# Editing a minibinder against holo-[acyl-carrier-protein] synthase

The target is holo-[acyl-carrier-protein] synthase from Betaproteobacteria.

Target sequence: MIFGIGTDAIEIARIEAAVTRHGERFIARILGPRERAVHARRAAQSRTRGTMYLATRFAGKEAIAKAIGLGMNAPMHWHAAEIVNTDSGKPEVVADSGLGAFLAERGLRLHVSVSDSETLALAYAVAEAV

Starting binder: GIKLTFDKEKKTYTMSLLDSKGNVIIEATFKEPDSGSDRFDIETEATYIDSEGKERKAPATFSGSKSILEKLKKSQ

Here is the predicted structure of the unmutated complex.
């Protein structure tokens, strides 16, 4: 049974503008440690690859926040959930202790999907009642 | 995969979650947002097929930048 669904769509250019305006502070606000490592590798390949990665995580975290009904309110925040790929390439949510307790208390499991095109990042998050 | 489409006749947007074979797992439809802000946030219902093959509904929120909707209409 699905408790809630969140989706988000954002232009890559809007994320690029935020990085230009705020620099590393913006990246650090959105990405947790595991994500920062991946971002660094993508950015080393090209600025565009780094920005696309950041955009998918921004959109994914917005989607998660809506799927669980909290928005960006505690225990949900930008670092509360990290979206990390498994070896198969499937994104999975790694929750911190606060968000993890929230999910466990309510019997919720999160699923996330992200995609990007030349100009867009899209995210779909599902909170499944287990 | 994720797909965002616009139906010009109904003036509705559809956000679909697809499995690896291209089958729709979850689908939510919403109308043009009224907001004047650069981002929109719309509550709607999504439909999905459960493990027993029954169609179900769940609350869904769709958000994003309004410029994406403008571009989608133009690319029709």
């Amino acid at each position: 049974m699905i408790f809630g669904i969140g989706t988000d769509a954002i232009e890559i250019a809007r994320i690029e503008a935020a990085v230009t305006r705020h620099g590393e502070r913006f990246i650090a606000r959105i990405l947790g440690p595991r994500e920062r490592a991946v971002h660094a590798r993508r950015a080393a390949q090209s600025r565009t690859r780094g920005t696309m990665y950041l955009a998918t995580r921004f959109a994914g975290k917005e989607a998660i926040a809506k799927a669980i009904g909290l928005g960006m309110n505690a225990p949900m925040h930008w670092h509360a959930a990290e979206i990390v790929n498994t070896d198969s390439g499937k994104p999975e949510v790694v929750a911190d202790s606060g968000l993890g307790a929230f999910l466990a208390e309510r019997g919720l499991r999160l699923h996330v999907s992200v995609s990007d095109s030349e100009t867009l990042a899209l995210a779909y998050a599902v909170a499944e009642a287990v | 995969g994720i797909k965002l489409t616009f139906d010009k006749e109904k003036k509705t947007y559809t956000m679909s979650l697809l499995d690896s074979k291209g089958n729709v797992i979850i689908e939510a439809t919403f109308k043009e947002p009224d907001s004047g802000s650069d981002r929109f946030d719309i509550e709607t219902e999504a439909t999905y097929i459960d493990s027993e093959g029954k169609e179900r509904k769940a609350p869904a929120t769709f958000s994003g930048s309004k410029s994406i909707l403008e571009k989608l209409k133009k690319s029709q």

All structures, and all verdicts on whether binding rises, falls or holds, are computed rather than measured.

## The binder's helix and the sheet facing target Y124

Design 1. The starting binder is the reference, which each design edits until a better one replaces it. Its I26, in strand 3, rests on target I5 and Y124, while I68, in the helix, covers target A9, I10, E11 and L120. What does I26E/I68R do?

Result: Predicted binding is far weaker. Binder E26 keeps only target Y124, and R68 forms a salt bridge with target E11 but loses its other partners. Lost nonpolar packing probably outweighs the new charge pair, though neither edit is tested alone.

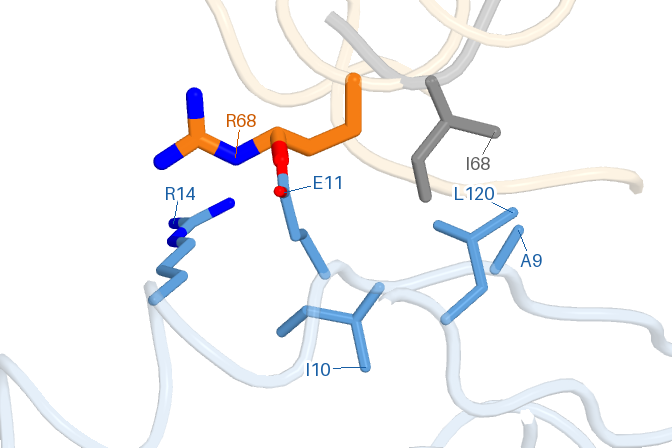
I68R is shown with the old side chain gray, the new one orange, and target A9, I10, E11, R14 and L120 blue. Here and below, any dashes link polar atoms that lie close in one sampled model; some don't hold up in repeat predictions, and the text doesn't count them.

Design 2. Binder L17, in strand 2, lies against target Y124. How does L17Q fare?

Result: The design is predicted to bind worse. Glutamine still meets the tyrosine, but its polar amide is probably a poorer partner for the aromatic ring.

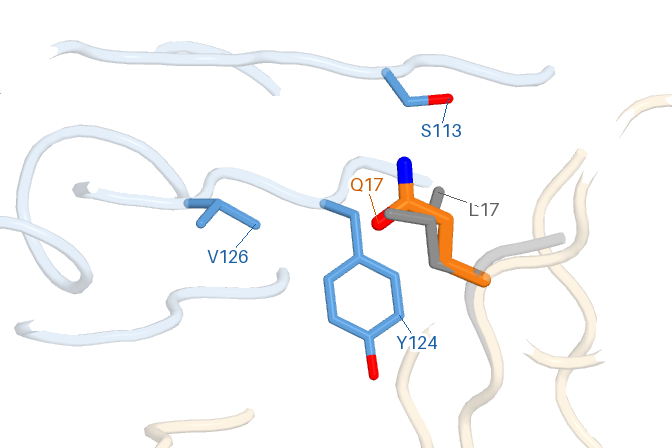
L17Q is shown with target S113, Y124 and V126.

Design 3. Binder I26 contacts target I5 and Y124, and F62, in strand 5, contacts target T7 and A9. What follows from I26G/F62M?

Result: Predicted binding is essentially unchanged. Glycine only grazes target Y124, methionine keeps target T7, and binder L4 now reaches target L122. A large side chain at binder position 26 appears dispensable, at least in this pairing.

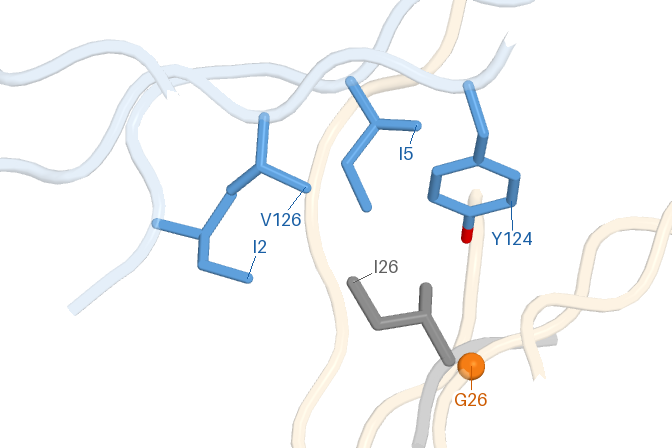
I26G is shown with target I2, I5, Y124 and V126.

## The target's N-terminus and K66

Design 4. Binder Y48, in strand 4, leans on target I2 and hydrogen-bonds to its backbone, while F62 covers target T7 and A9. What happens with Y48M/F62D?

Result: Predicted binding is greatly reduced. The binder cannot be placed reliably, so its new contacts are unknown. Burying aspartate's charge in place of a phenyl ring is a plausible cause, but the two edits are not separated.

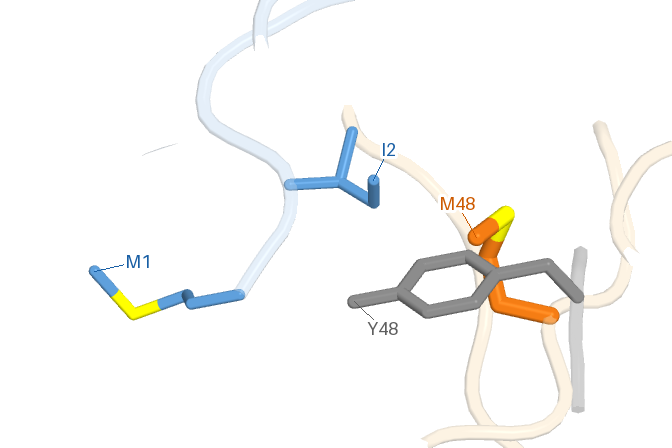
Y48M is shown with target M1 and I2.

Design 5. Binder D41, in strand 4, only brushes target K66. What is the effect of D41N?

Result: Predicted binding stays about the same. Asparagine is just as peripheral, suggesting that the negative charge gains little from the nearby lysine.

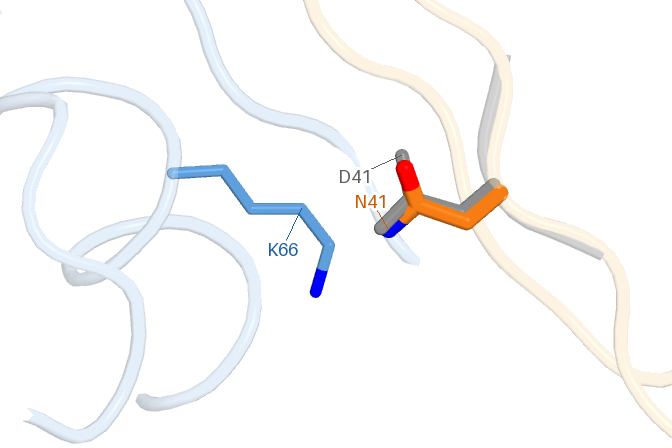
D41N is shown with target K66.

## The target's sheet around S113 and L122

Design 6. Binder I2, in strand 1, nestles against target S113, V114, L122, A123 and Y124, and I26 meets target I5 and Y124. How does I2L/I26M compare?

Result: The pair is predicted to weaken binding. Leucine now sits on target T7 and L122, methionine keeps only target I5, and binder M15 loses target L122 and Y124. Both edits stay hydrophobic, so altered shape is the likely problem.

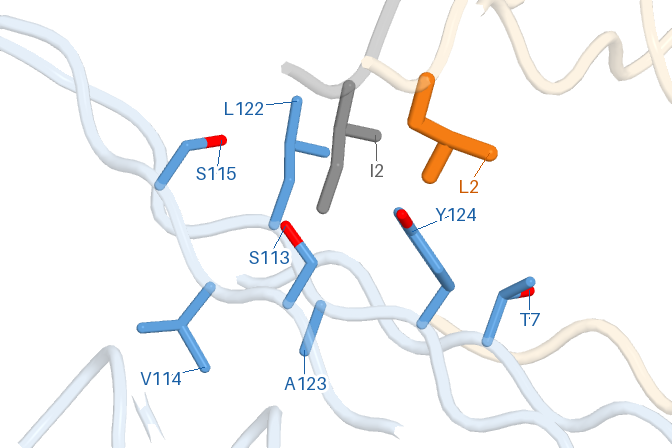
I2L is shown with target T7, S113, V114, L122, A123 and Y124.

Design 7. Binder I2 covers that same patch, and L17 touches target Y124. What about I2L/L17M?

Result: Predicted binding is roughly unchanged. Binder M15 suffers the same losses, but L2 contacts target T7, L122 and Y124, while M17 spans target I5, T7 and Y124. Keeping the tyrosine covered may explain the difference from design 6.

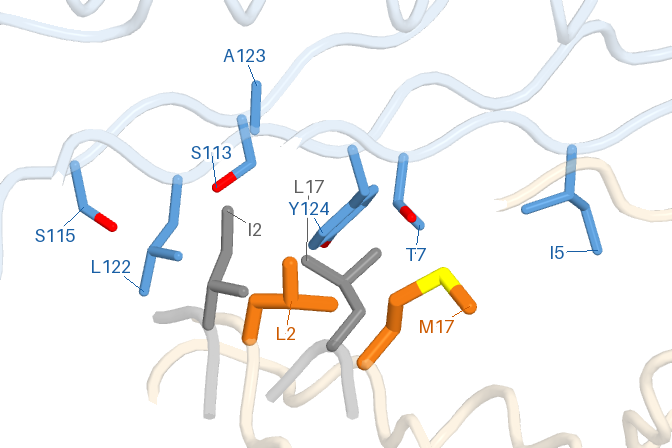
I2L/L17M is shown with target I5, T7, S113, L122 and Y124.

## Along the target's first strand

Design 8. Binder Y48 offers target I2 both packing and a hydrogen bond. What does Y48L do?

Result: The design is predicted to bind about as well as the reference. Leucine gives up the hydrogen bond but stays against target I2 and adds target I5. Nonpolar contact seems sufficient here.

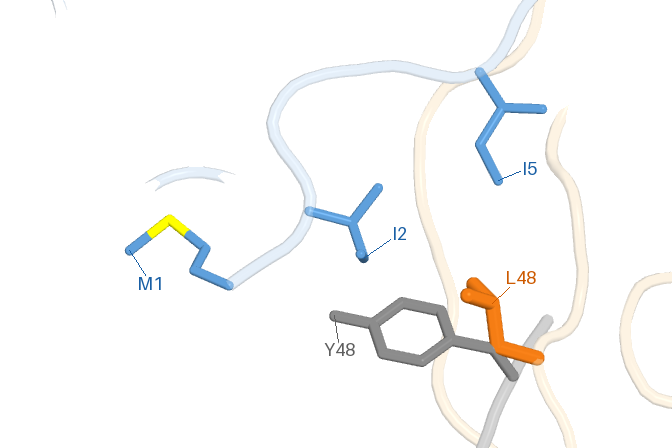
Y48L is shown with target M1, I2 and I5.

Design 9. Binder G64, in strand 5, makes marginal contact with target D8 and A9. How does G64A fare?

Result: Predicted binding holds steady. Alanine's own contacts remain faint. Binder R39 gains a hydrogen bond to the backbone of target A9, while binder S63 loses side-chain hydrogen bonds to target T7 and D8, changes that may cancel.

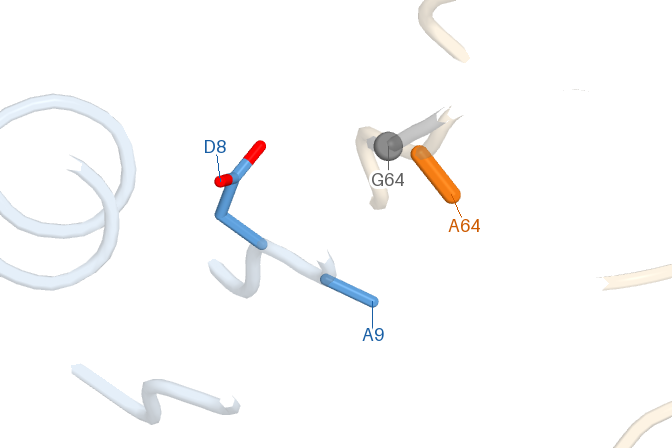
G64A is shown with target D8 and A9.

## The patch beside target Y124

Design 10. Binder I2 lies on the patch containing target S113, L122 and Y124, and E27, in strand 3, skims that tyrosine. What comes of I2K/E27R?

Result: These edits are predicted to diminish binding sharply. Lysine retains most of the packing and hydrogen-bonds to target S113, while arginine finds no lasting partner. Target Y124 loses its contact with binder I26 and its hydrogen bond with binder M15. Partly burying the lysine's charge may be costly, though E27R could contribute.

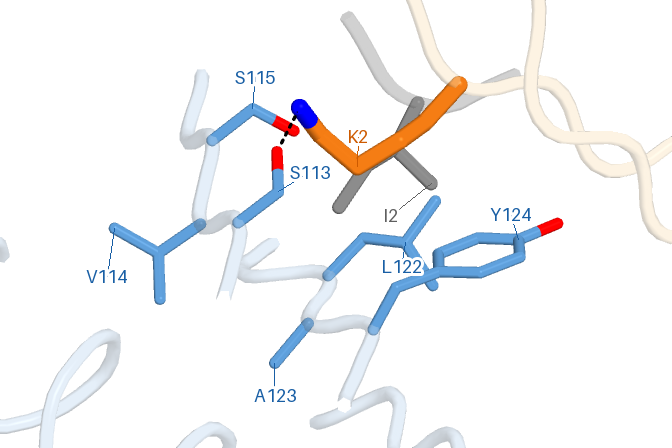
I2K is shown with target S113, V114, S115, L122, A123 and Y124.

## From target E11 back to the N-terminus

Design 11. Binder S67, in the helix, hydrogen-bonds to target E11. What does S67N do?

Result: Predicted binding is about the same. Asparagine scarcely reaches the glutamate, so the bond probably adds little, as is common where water can substitute.

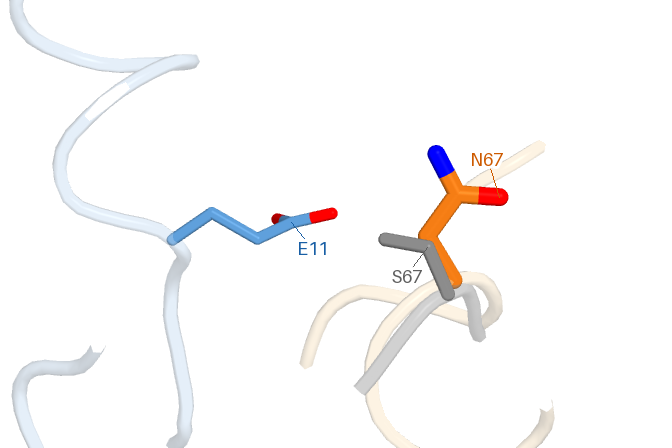
S67N is shown with target E11.

Design 12. Binder A60, in strand 5, sits against target I5, and K71, in the helix, forms a salt bridge with target E11. How does A60G/K71Y compare?

Result: Predicted binding is weaker. Glycine hardly meets target I5, and tyrosine makes no consistent contact. The missing methyl group, the missing charge pair or both could be responsible.

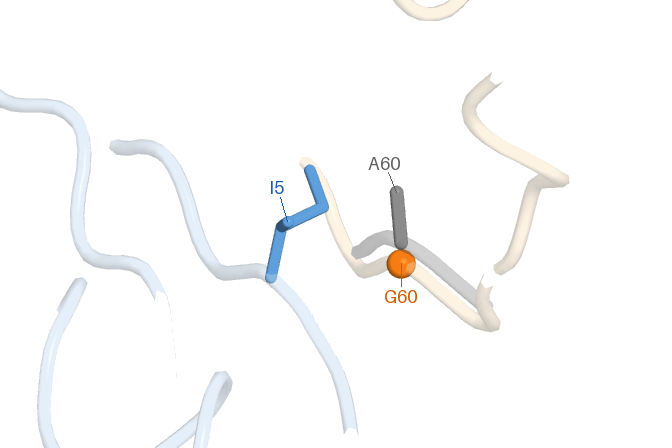
A60G is shown with target I5.

Design 13. Binder G64 lies just within reach of target D8 and A9. What happens with G64S?

Result: The edit is predicted to strengthen binding, and this design becomes the reference. Serine itself only grazes target A9. Binder R39 gains a hydrogen bond to that residue's backbone and settles against target R14 despite their like charges, while binder S63 and S65 lose hydrogen bonds. Alanine causes some of the same shifts without benefit, so the contacts do not clearly explain the gain.

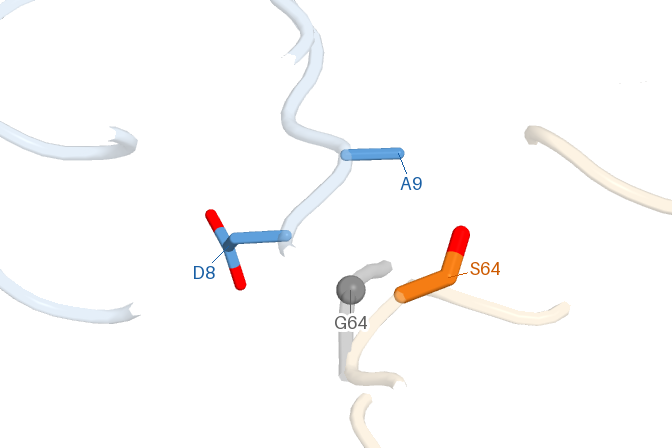
G64S is shown with target D8 and A9.

Design 14. With G64S carried forward, binder Y48 still touches target I2 and bonds to its backbone. What does Y48R do?

Result: Predicted binding is reduced. Arginine stays against target I2 without the hydrogen bond. Leucine loses that bond harmlessly, so the likelier fault is a charge beside nonpolar residues.

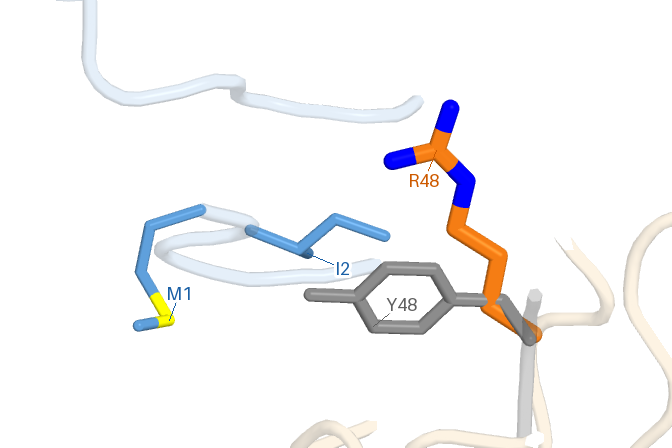
Y48R is shown with target M1 and I2.

## Between target Y124 and the paired strands

Design 15. Binder L17 rests on target Y124. How does L17E fare?

Result: The design is predicted to bind worse. Glutamate keeps that contact and adds a hydrogen bond to target S113. As with glutamine, the cost of stripping water from a polar group probably exceeds the return.

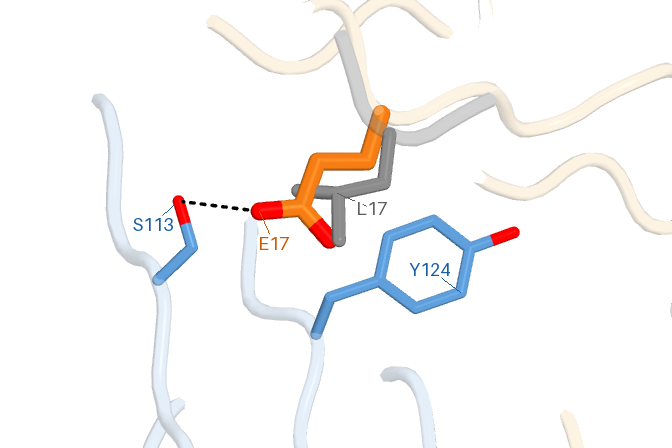
L17E is shown with target S113 and Y124.

Design 16. Binder A60 touches target I5, between residues that pair with the target's backbone. What follows from A60N?

Result: Predicted binding is much weaker, and the binder adopts a different pose. There, asparagine contacts target I5 and hydrogen-bonds to target T7 and, through its backbone, Y124. The original arrangement probably cannot accommodate this larger, polar side chain.

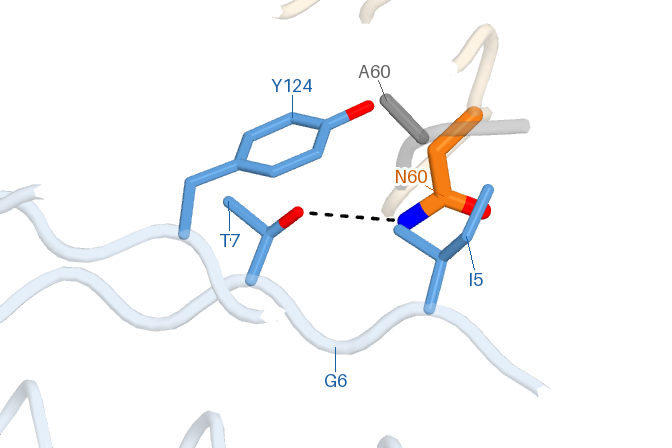
A60N is shown with target I5, G6, T7 and Y124, with the old binder laid onto the new pose.

Design 17. Binder M15, in strand 2, contacts target T7, L122 and Y124. Binder S63, in strand 5, pairs with the backbone of target T7 and A9, touches target D8 and K66, and hydrogen-bonds to that lysine. What does M15Q/S63A do?

Result: The pair is predicted to diminish binding. Glutamine loses target L122 and alanine loses target K66, although the backbone pairing survives. Either the lost hydrophobic contact or the lost hydroxyl could account for the decline.

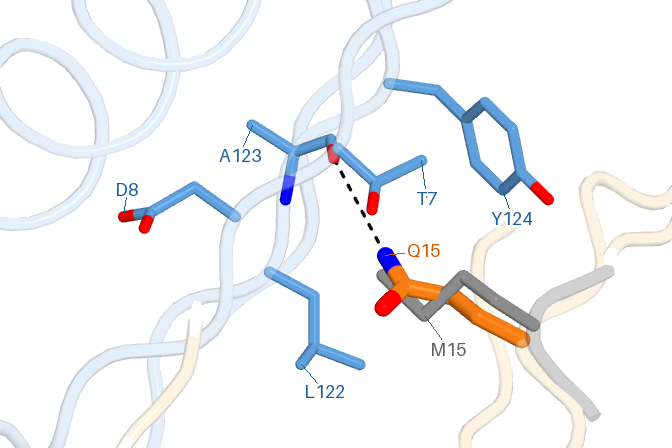
M15Q is shown with target T7, D8, L122, A123 and Y124.

Design 18. Binder S16, in strand 2, skims target Y124, while T61, in strand 5, pairs with the backbone of target I5 and T7 and leans on target K66. What about S16M/T61Q?

Result: Predicted binding is essentially unchanged. Methionine remains peripheral, and glutamine keeps the threonine's contacts. Position 61 probably tolerates the swap because its hydrogen bonds come from the backbone.

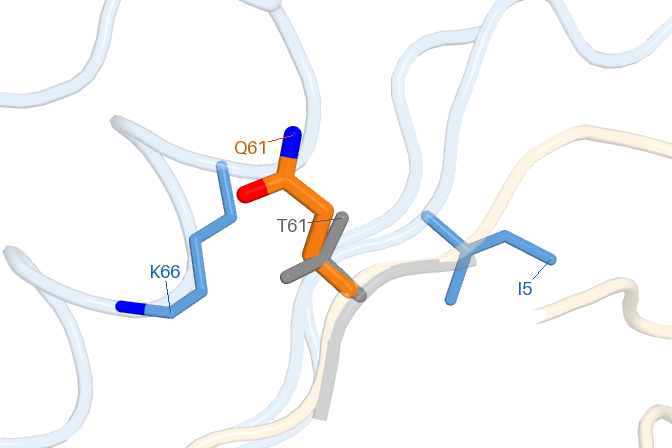
T61Q is shown with target I5 and K66.

Design 19. Binder A28, in strand 3, lightly touches target Y124, and T61 engages target I5, T7 and K66. How does A28L/T61V compare?

Result: Predicted binding is improved, and both edits are kept. Leucine only brushes target T7 and Y124, and valine preserves the existing contacts, so no new interaction clearly explains the gain. Added nonpolar surface or valine's preference for strands may help, but neither edit can be credited alone.

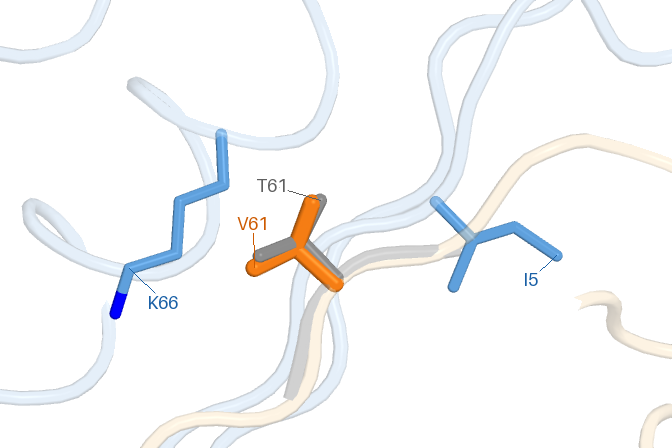
T61V is shown with target I5 and K66.

## The whole interface

The best design overall carries A28L/T61V/G64S. It is predicted to bind far better than the starting binder, with a confidently modelled interface.

Final binder: GIKLTFDKEKKTYTMSLLDSKGNVIIELTFKEPDSGSDRFDIETEATYIDSEGKERKAPAVFSSSKSILEKLKKSQ

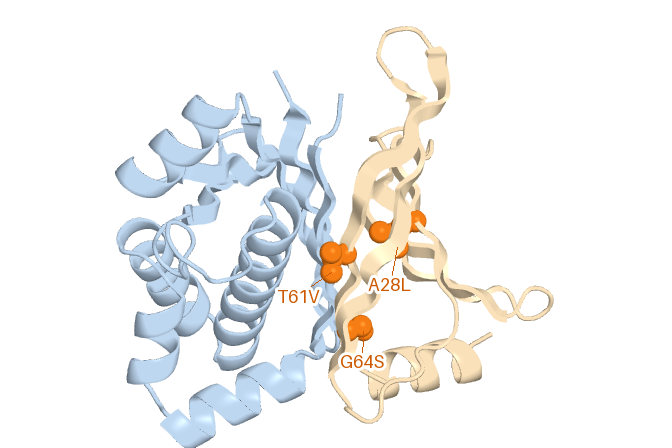
The final complex is shown with the target pale blue, the binder pale orange, and the A28L/T61V/G64S side chains as orange spheres.

The predictions favor a binder that pairs a strand with the target's first strand, joining the backbone of binder P59, V61 and S63 to target I5, T7 and A9. Along this binder strand, they favor a small alanine at 60 and serine at 64, with valine at 61 accompanied by leucine at 28 in strand 3.

They also favor nonpolar packing around that pairing: binder I2, M15 and L17 over the patch around target L122 and Y124, tyrosine or leucine at 48 against target I2, and binder I68 against target A9, I10 and L120. Binder D38, R39 and S63 add polar links to target R14, D8 and K66, respectively, though their individual worth is untested. Binder positions 41 and 67 accept asparagine with little predicted effect.

The predictions argue against polar or charged residues at binder position 17, arginine at 48 and asparagine at 60. Paired edits also cast doubt on charges at 2, 62 and 68. On this target, a new hydrogen bond or salt bridge is not expected to repay the loss of a well-fitted hydrophobic side chain.